# Designing a minibinder against O13629

The binder covered a surface of the target, UniProt O13629, formed mainly by helices and loops near the C-terminus, together with a helix from earlier in the chain. This surface mixed hydrophobic and small polar side chains with several charged ones.

Target sequence: MLEAVTNPKSSLATFSKQLNGLLQAKVVVCKSVNPYFNLALENYLYENSTAKHCLLLYTNSPSVIIGRNQNPWVEANVKLCRDNFVNIIRRKSGGGTVFHDFGNLNYSVLMNREEFSHTENASIMIQALRNLGVHARLNQRHDIVLAQSQRKISGSAYKISRNRCYHHGTMLLNSDLEGVREYLRSPSTGILSKGVSSTRSPVSNTKLLKAEFIKQVISCFLLHKSHSTTTKPLSKPRASSKRLYDIEPKSVITLEQNDLLGVPSILKAVNELQSWEWTFGQTPSFKQHLESTELSVSMDISVVHGRLEKVIFSTPNATLEHELSSIPWTGLCYESGFANTFLISGIHSKEAISILKWISDSI

Starting binder, a helical protein of 99 residues: DPEEKAWELAEKAFELLRKGDFDEAVRMLQDAIQTARDIGDKEMQAVALSALGLAYERLGDLQRAMDYLEQAIRVAEQTNDEYLIELIKYALEWVKKEQ

Folding the sequences together gives this model.
């Protein structure tokens, strides 16, 4: 049920007008730090915006964002994230895992399929950086790197469909780069994953003020898209930074999450992004092999849709092997500590208990 | 058949917990604990309290997880099942570990 829609007809007419303005906006600056809402908003604009190009800018609270086809147990320390209130979110675009916090700015350019370019939006970001004294370039992986150190300051990914696409990325301004290592350091061993692996690169902050960078990105975006619609050559891409976004003030909208509580498709998308079935259940199938020389046992696990499909034990003790195989493993969530419930809820031999403890310590 | 009912609630709750239905598992475990208390089955009460602690660990509420596991130990110590006590203590230590 929509919590925001309790109203008489006059409030509905005002909301409809505001929503139409949003769908025509060339720039949307979202003040929400809720990563589930921000990604849902991105998809909503991707599907419904009528602007030829739309720039969305937002910041997320501390979050690990995994790519559409990645394995979260390979890319992150899932338990550490949960224990420290760091979100784990699967995005709808491909690519590798990133960490977002209050010290980075996320950008997304939504456009028609025929407008897609690997380099055009990166050029806009590079110009905005250059106008603020940061010298950067695009590398062969389509990352933006500092010109001197070659350290990565922005990674990006794409979602491309038949008619629409978006190019989105992160810009490192003042992120906690030291803290991110622990959340992205998986404790798992023995995983054979078919998912996309992240390629880690050395990173750096630009140390720019977020408000100043936002102003420059908006100015460069609007100037660049103005020239593209007229097909004029760009003769002077630089403009006075603080005045350009004032030229088209009605085409720049600032949003908060509460402005869109009445949009059912956004609410539905938020609920999907928050679901276990999306974040973990959409993981490409994988296998894991674990061994204990002390216990003379090995364990082979097949995982499908984030759940145990098959578990095979190998041990010289055939009675023990049979006992372990009789446990109903199939269908259980693949998560740290899943074996603990069998320790407590069943009657097992001492040898089986030792192995269940080992499983709890290894996954 | 209050004893059978308590056992059925606990079994369903463990199944829900293993499948990731934590909110419903918590509700069922609260019922199982009360039923076990009403019939005086301290082993069942300790098992259900332990499962509740594990459920809160999965939900990310480590303080409640430890509180319920500690309660489970105290109840289990009123039984003659030294093995159950050992297993609950293991689960408590597992919850306390950093990854």
């Amino acid at each position: 049920m929509l919590e925001a829609v309790t109203n008489p007809k006059s409030s509905l007419a005002t909301f409809s007008k505001q929503l139409n303005g949003l769908l025509q906006a060339k720039v949307v600056v979202c003040k929400s730090v809720n990563p589930y809402f921000n990604l849902a908003l991105e998809n909503y604009l991707y599907e419904n915006s009528t602007a030829k190009h739309c720039l969305l800018l937002y910041t997320n609270s501390p979050s690990v964002i995994i790519g559409r086809n990645q394995n979260p147990w390979v890319e992150a320390n899932v338990k550490l994230c949960r224990d420290n209130f760091v979100n784990i979110i699967r995005r709808k675009s491909g690519g590798g895992t990133v960490f977002h916090d209050f010290g980075n700015l996320n950008y997304s350019v939504l456009m028609n399929r025929e407008e897609f370019s690997h380099t055009e939006n990166a050029s806009i970001m590079i110009q905005a950086l250059r106008n603020l004294g940061v010298h950067a370039r695009l590398n062969q992986r389509h990352d933006i790197v500092l010109a001197q150190s070659q350290r990565k300051i922005s990674g990006s990914a794409y979602k491309i469909s038949r008619n629409r696409c978006y190019h989105h990325g992160t810009m490192l301004l003042n992120s906690d780069l030291e803290g991110v290592r622990e959340y992205l350091r998986s404790p798992s061993t023995g995983i054979l994953s078919k998912g996309v692996s992240s390629t880690r690169s050395p990173v750096s902050n630009t140390k720019l003020l977020k408000a100043e960078f936002i102003k420059q990105v908006i100015s460069c975006f609007l100037l660049h898209k103005s020239h593209s619609t007229t097909t004029k050559p760009l003769s002077k891409p630089r403009a006075s930074s603080k005045r350009l976004y004032d030229i088209e003030p009605k085409s720049v909208i600032t949003l908060e999450q509460n402005d869109l509580l009445g949009v059912p498709s956004i609410l539905k998308a938020v609920n999907e992004l928050q679901s276990w079935e999306w974040t973990f259940g959409q993981t490409p199938s994988f296998k894991q092999h674990l061994e204990s020389t002390e216990l003379s046992v090995s364990m082979d696990i097949s995982v499908v849709h984030g759940r145990l499909e098959k578990v095979i034990f190998s041990t010289p003790n055939a009675t023990l092997e049979h006992e372990l195989s009789s446990i109903p493993w199939t269908g259980l969530c693949y998560e740290s500590g899943f074996a603990n419930t069998f320790l407590i809820s069943g009657i097992h031999s001492k040898e089986a208990i030792s192995i269940l403890k080992w499983i709890s310590d290894s996954i | 058949d209050p004893e059978e009912k308590a056992w059925e609630l606990a079994e369903k709750a463990f199944e829900l917990l293993r499948k990731g239905d934590f909110d419903e598992a918590v509700r069922m475990l609260q019922d199982a604990i009360q039923t076990a208390r009403d019939i005086g089955d301290k082993e069942m009460q300790a098992v259900a309290l332990s499962a509740l602690g594990l459920a809160y660990e999965r939900l990310g509420d480590l303080q409640r997880a430890m509180d319920y596991l500690e309660q489970a130990i105290r109840v289990a110590e009123q039984t003659n099942d030294e093995y159950l006590i050992e297993l609950i203590k293991y689960a408590l230590e597992w919850v306390k570990k950093e990854q």

None of these binders was made or tested; all structures and outcomes were computed. Each round mutated the parent sequence, meaning the best design up to that point.

## 1. Arg58Trp and Tyr83Arg

With Arg58Trp and Tyr83Arg, predicted affinity for the target worsened greatly. In the parent, binder Arg58 on helix 3 formed a salt bridge with target Glu335, and binder Tyr83 on helix 5 rested against target Ile353. Tryptophan could not supply that charge pairing, but the variant had no reliable placement on the target, so neither mutation could be singled out. Both were dropped.

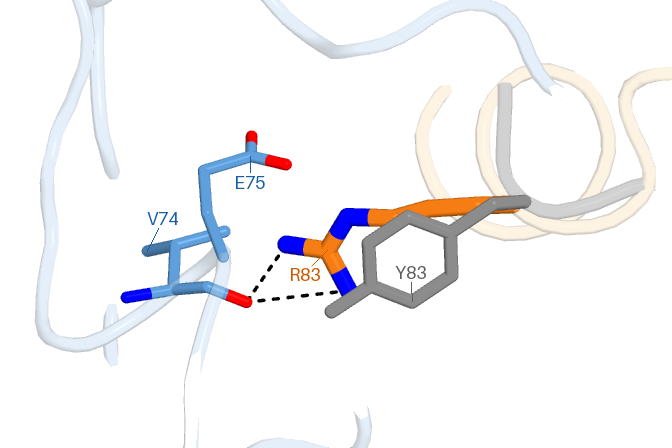
Tyr83Arg near target Val74 and Glu75, with the old binder overlaid on the new pose, the old side chain gray, the new one orange and target residues blue. Dashes in these pictures mark polar contacts in a single prediction; the text follows the consensus of the predictions, so the two can differ.

## 2. Ser50Leu, Tyr83Arg and Leu87Phe

The variant carrying Ser50Leu, Tyr83Arg and Leu87Phe, modelled with the target, seemed a far weaker binder. Binder Ser50 on helix 3 had touched target Ile344, while binder Leu87 lay against target Leu343 and shared Ile353 with binder Tyr83. Larger side chains at 50 and 87 may have crowded this hydrophobic patch, although the complex was too uncertain to show it. The parent was kept.

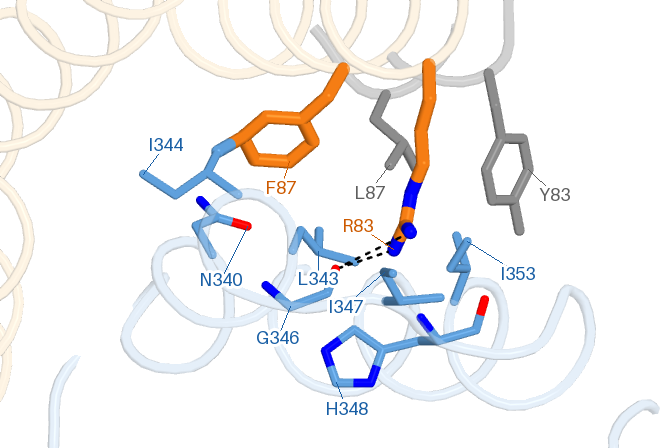
Tyr83Arg and Leu87Phe, with target residues including Leu343, Ile344 and Ile353.

## 3. Arg18Trp

The binder was altered by Arg18Trp, and its predicted grip loosened. Arg18, on helix 1, had lain against target Leu332, Thr341 and Phe342, with hydrogen bonds to Thr341 and Ser345 and a main-chain bond to Cys333. No dependable pose emerged for the variant, but a rigid indole plausibly fitted worse than a long, flexible chain. Arg18 stayed.

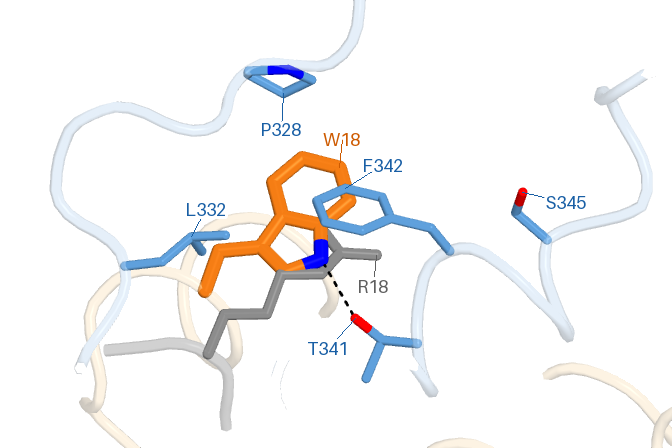
Arg18Trp among target Pro328, Leu332, Thr341, Phe342 and Ser345.

## 4. Phe22Tyr and Ser50Ala

In predicted binding, Phe22Tyr with Ser50Ala made the binder superior to the parent sequence. On helix 2, Phe22 had only grazed target Glu335, whereas tyrosine offered its carboxylate a hydrogen bond. The smaller Ala50 largely withdrew from target Ile344, and binder Phe14 exchanged contact with target Thr341 for Ile344. Binder Arg58 also gained a hydrogen bond to the backbone of target Ser336.

The gain might have reflected the new hydrogen bonds, or the removal of a polar hydroxyl beside isoleucine. Both mutations were carried forward.

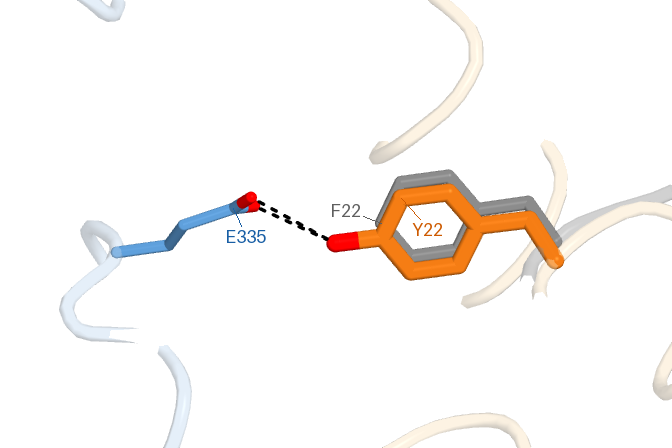
Phe22Tyr beside target Glu335.

## 5. Ala91Leu

With Ala91Leu, computed affinity improved greatly. Ala91 on helix 5 had made no steady contact, but leucine reached target Asn340 and Ile344. Its branched hydrocarbon probably filled a gap and buried more nonpolar surface. This apparently outweighed losses elsewhere, including the contact of binder Leu54 with target Ile344 and hydrogen bonds from binder Arg18 and Arg58 to the target backbone. Leu91 joined the parent sequence.

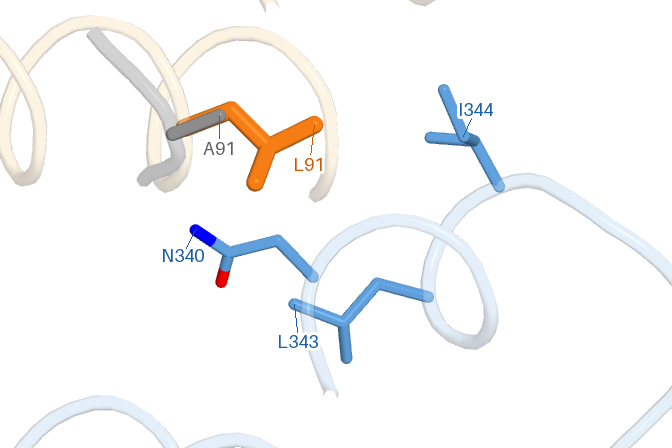
Ala91Leu with target Asn340, Leu343 and Ile344.

## 6. Ala10Leu and Arg18Met

The modelled Ala10Leu and Arg18Met variant seemed about as good a binder as the parent. Position 10 on helix 1 stayed out of contact. Met18 gave up arginine's hydrogen bonds and its contact with target Thr341, but still lay against Leu332 and Phe342. Alongside round 3, this suggested that flexible packing mattered more here than charge. Neither mutation was retained.

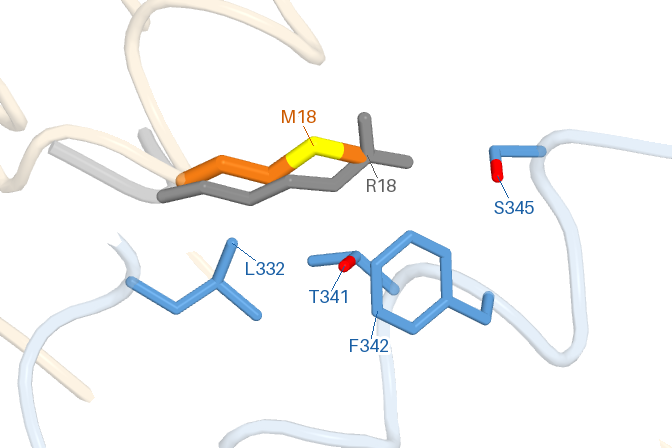
Arg18Met with target Leu332, Thr341, Phe342 and Ser345.

## 7. Leu17Met, Lys19Glu and Tyr83Arg

Altering the binder by Leu17Met, Lys19Glu and Tyr83Arg left its predicted grip much as it was. On helix 1, Met17 preserved leucine's contact with target Thr341. Position 19 bonded to target Arg307 through its own backbone, which probably explained its tolerance of charge reversal.

Binder Tyr83 had by now only brushed target Lys350 and Ile353; arginine leaned on Ile353 and hydrogen-bonded to the His348 backbone. Meanwhile, binder Arg18 lost its bonds to target Thr341 and Ser345. The parent was unchanged.

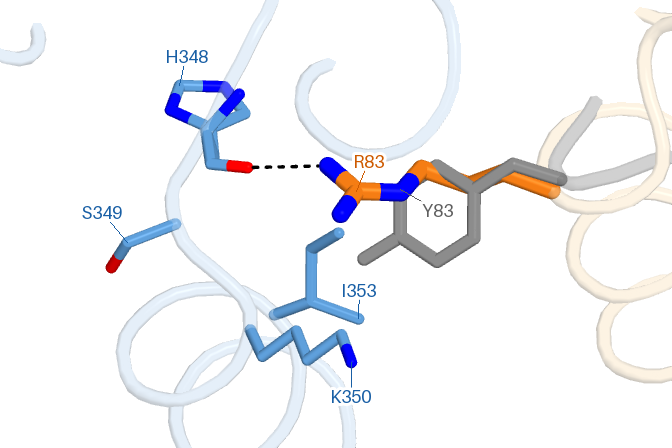
Tyr83Arg with target His348, Ser349, Lys350 and Ile353.

## 8. Leu54Trp

In expected binding, Leu54Trp put the binder on par with the parent sequence. On helix 3, tryptophan kept leucine's contacts with target Asn340 and Thr341, reached Gly337 and hydrogen-bonded to Thr341. However, binder Phe14, Leu17 and Arg18 each lost an interaction with that threonine, so the gains may simply have been offset. Leu54 stayed.

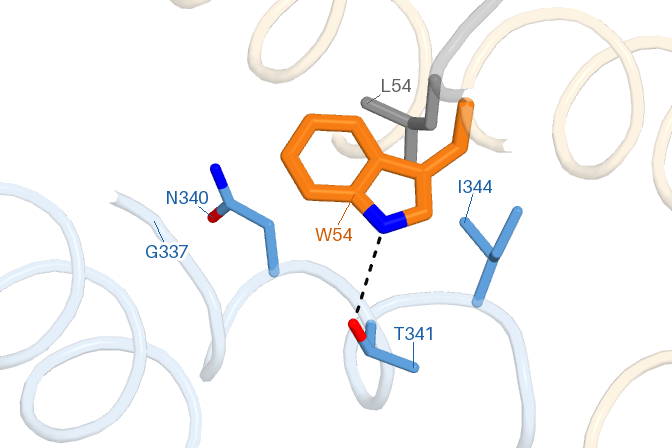
Leu54Trp with target Gly337, Asn340, Thr341 and Ile344.

## 9. Ala10Leu, Leu17Met and Tyr83Arg

With Ala10Leu, Leu17Met and Tyr83Arg, predicted affinity improved slightly. As in round 7, binder Met17 kept contact with target Thr341, Arg83 engaged target His348 and Ile353, and binder Arg18 lost hydrogen bonds. Binder Leu10 made no steady contact, so the contacts did not explain why this combination fared better. All three mutations entered the parent sequence.

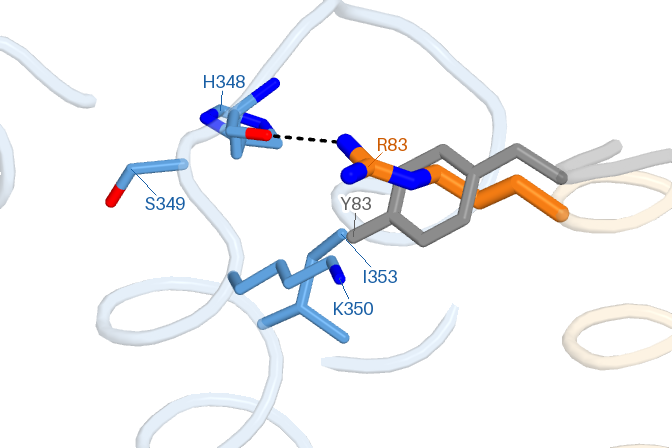
Tyr83Arg beside target His348, Ser349, Lys350 and Ile353.

## 10. Trp7Arg, Arg18Met and Tyr22Phe

Modelled in the complex, the variant with Trp7Arg, Arg18Met and Tyr22Phe seemed little different as a binder. Position 7 on helix 1 remained off the interface, and Met18 matched arginine's packing against target Leu332 and Phe342. Binder Phe22 lacked the hydroxyl that bonded to target Glu335, and binder Met17 and Leu54 lost touch with target Thr341, without evident net cost. The parent was kept.

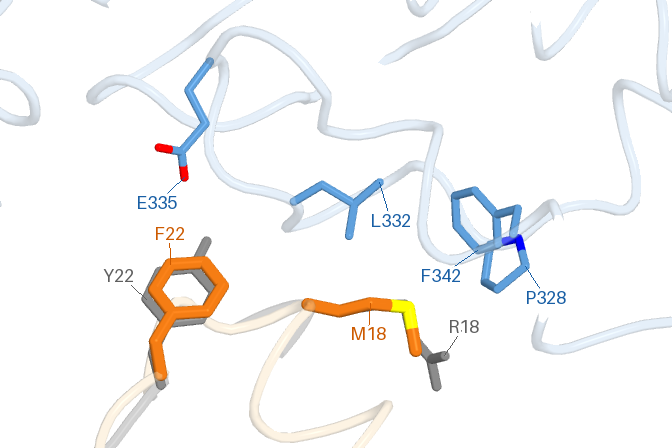
Arg18Met and Tyr22Phe with target Pro328, Leu332, Glu335 and Phe342.

## 11. Trp7Arg, Tyr22Phe and Arg58Tyr

The binder was altered by Trp7Arg, Tyr22Phe and Arg58Tyr, and its computed grip loosened slightly. Positions 7 and 22 behaved as in round 10. Binder Arg58, though near the like-charged target Arg82, had paired with Glu335 and bonded to the Ser336 backbone. Tyrosine instead bonded to the backbone of target Gly337. Target Glu335 thus lost both its salt bridge and its hydrogen bond, a plausible cause of the decline. The mutations were discarded.

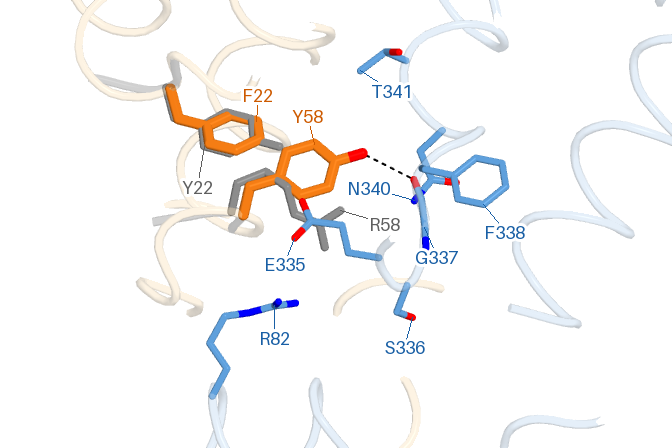
Arg58Tyr and Tyr22Phe with target residues including Arg82, Glu335, Ser336 and Gly337.

## 12. Trp7Arg, Glu15Arg and Lys19Glu

In predicted binding, Trp7Arg, Glu15Arg and Lys19Glu left the binder level with the parent sequence. Positions 7 and 15 had no steady contacts before or after, and Glu19 kept the backbone bond to target Arg307. These helix 1 charges apparently mattered little, and none was adopted.

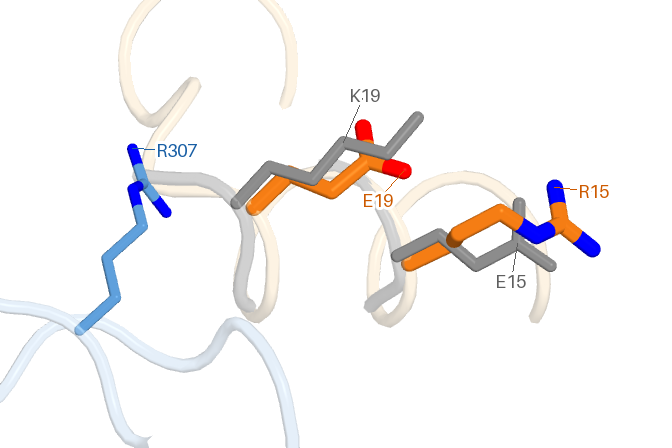
Lys19Glu and Glu15Arg with target Arg307.

## 13. Trp7Arg, Glu11Tyr and Tyr22Phe

With Trp7Arg, Glu11Tyr and Tyr22Phe, computed affinity was roughly maintained. Positions 7 and 11 on helix 1 stayed clear of the target, and Phe22 again gave up the bond to target Glu335. New contacts from binder Arg18 to target Pro328 and binder Arg83 to target His348 brought no net benefit. The parent stood.

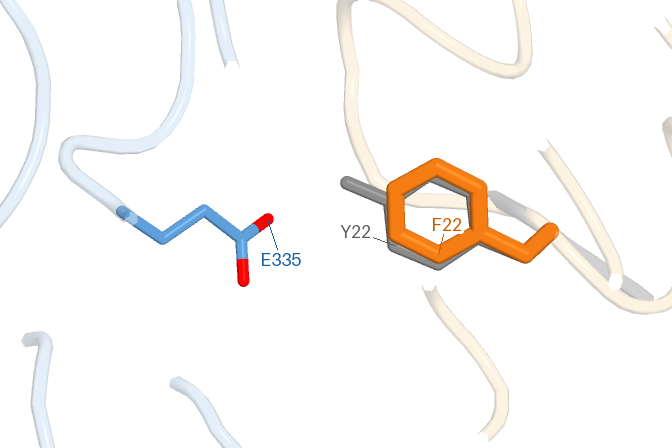
Tyr22Phe next to target Glu335.

## 14. Trp7Arg and Tyr22Phe

The modelled Trp7Arg and Tyr22Phe variant seemed to bind about as well as the parent, which was kept. Position 7 remained out of contact, and only the hydrogen bond from binder Tyr22 to target Glu335 was lost. Round 11 differed solely by Arg58Tyr, which tied its slight decline to that mutation in this background. The dispensable hydroxyl also hinted that Ser50Ala had contributed in round 4, although the parent had since changed.

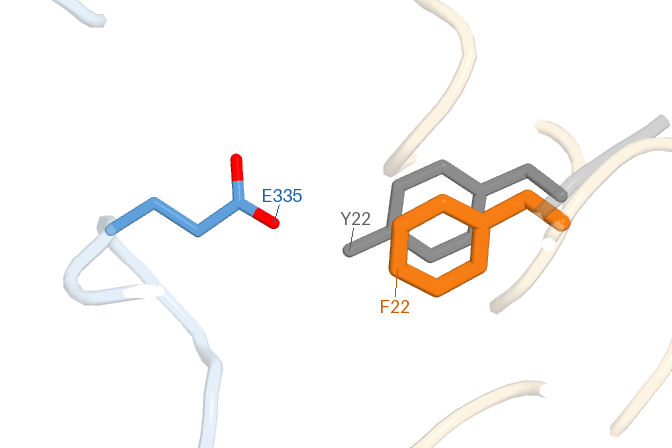
Tyr22Phe with target Glu335.

## What the target wanted from a binder

The best design came from round 9 and was predicted to bind far better than the start, with a confidently modelled interface. It carried Ala10Leu, Leu17Met, Phe22Tyr, Ser50Ala, Tyr83Arg and Ala91Leu.

Final sequence: DPEEKAWELLEKAFELMRKGDYDEAVRMLQDAIQTARDIGDKEMQAVALAALGLAYERLGDLQRAMDYLEQAIRVAEQTNDERLIELIKYLLEWVKKEQ

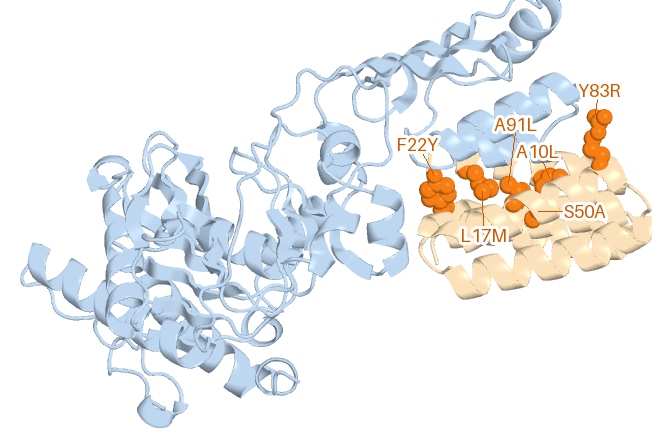
The whole final complex, with the target pale blue, the binder pale orange and side chains that differ from the start as orange spheres.

The predictions most clearly favored leucine at binder position 91, giving hydrophobic packing against target Asn340 and Ile344. On the same helix, binder Leu87 and Tyr90 covered target Leu343, and binder Trp94 lay against target Lys79, Ser336, Gly337 and Ser360. Salt bridges joined binder Glu57 to target Lys79 and Arg82, binder Glu86 to target Lys357, and binder Lys97 to target Asp361. Of these supporting positions, only 87 was varied.

The models also favored arginine at binder position 58, opposite target Glu335, and a flexible arginine or methionine at 18, against target Leu332 and Phe342. They accepted leucine or methionine at 17, leucine or tryptophan at 54, phenylalanine or tyrosine at 22, and tyrosine or, in later parents, arginine at 83. They argued against tryptophan at 18, aromatic replacements at 58 and, less certainly, added bulk at 50 and 87.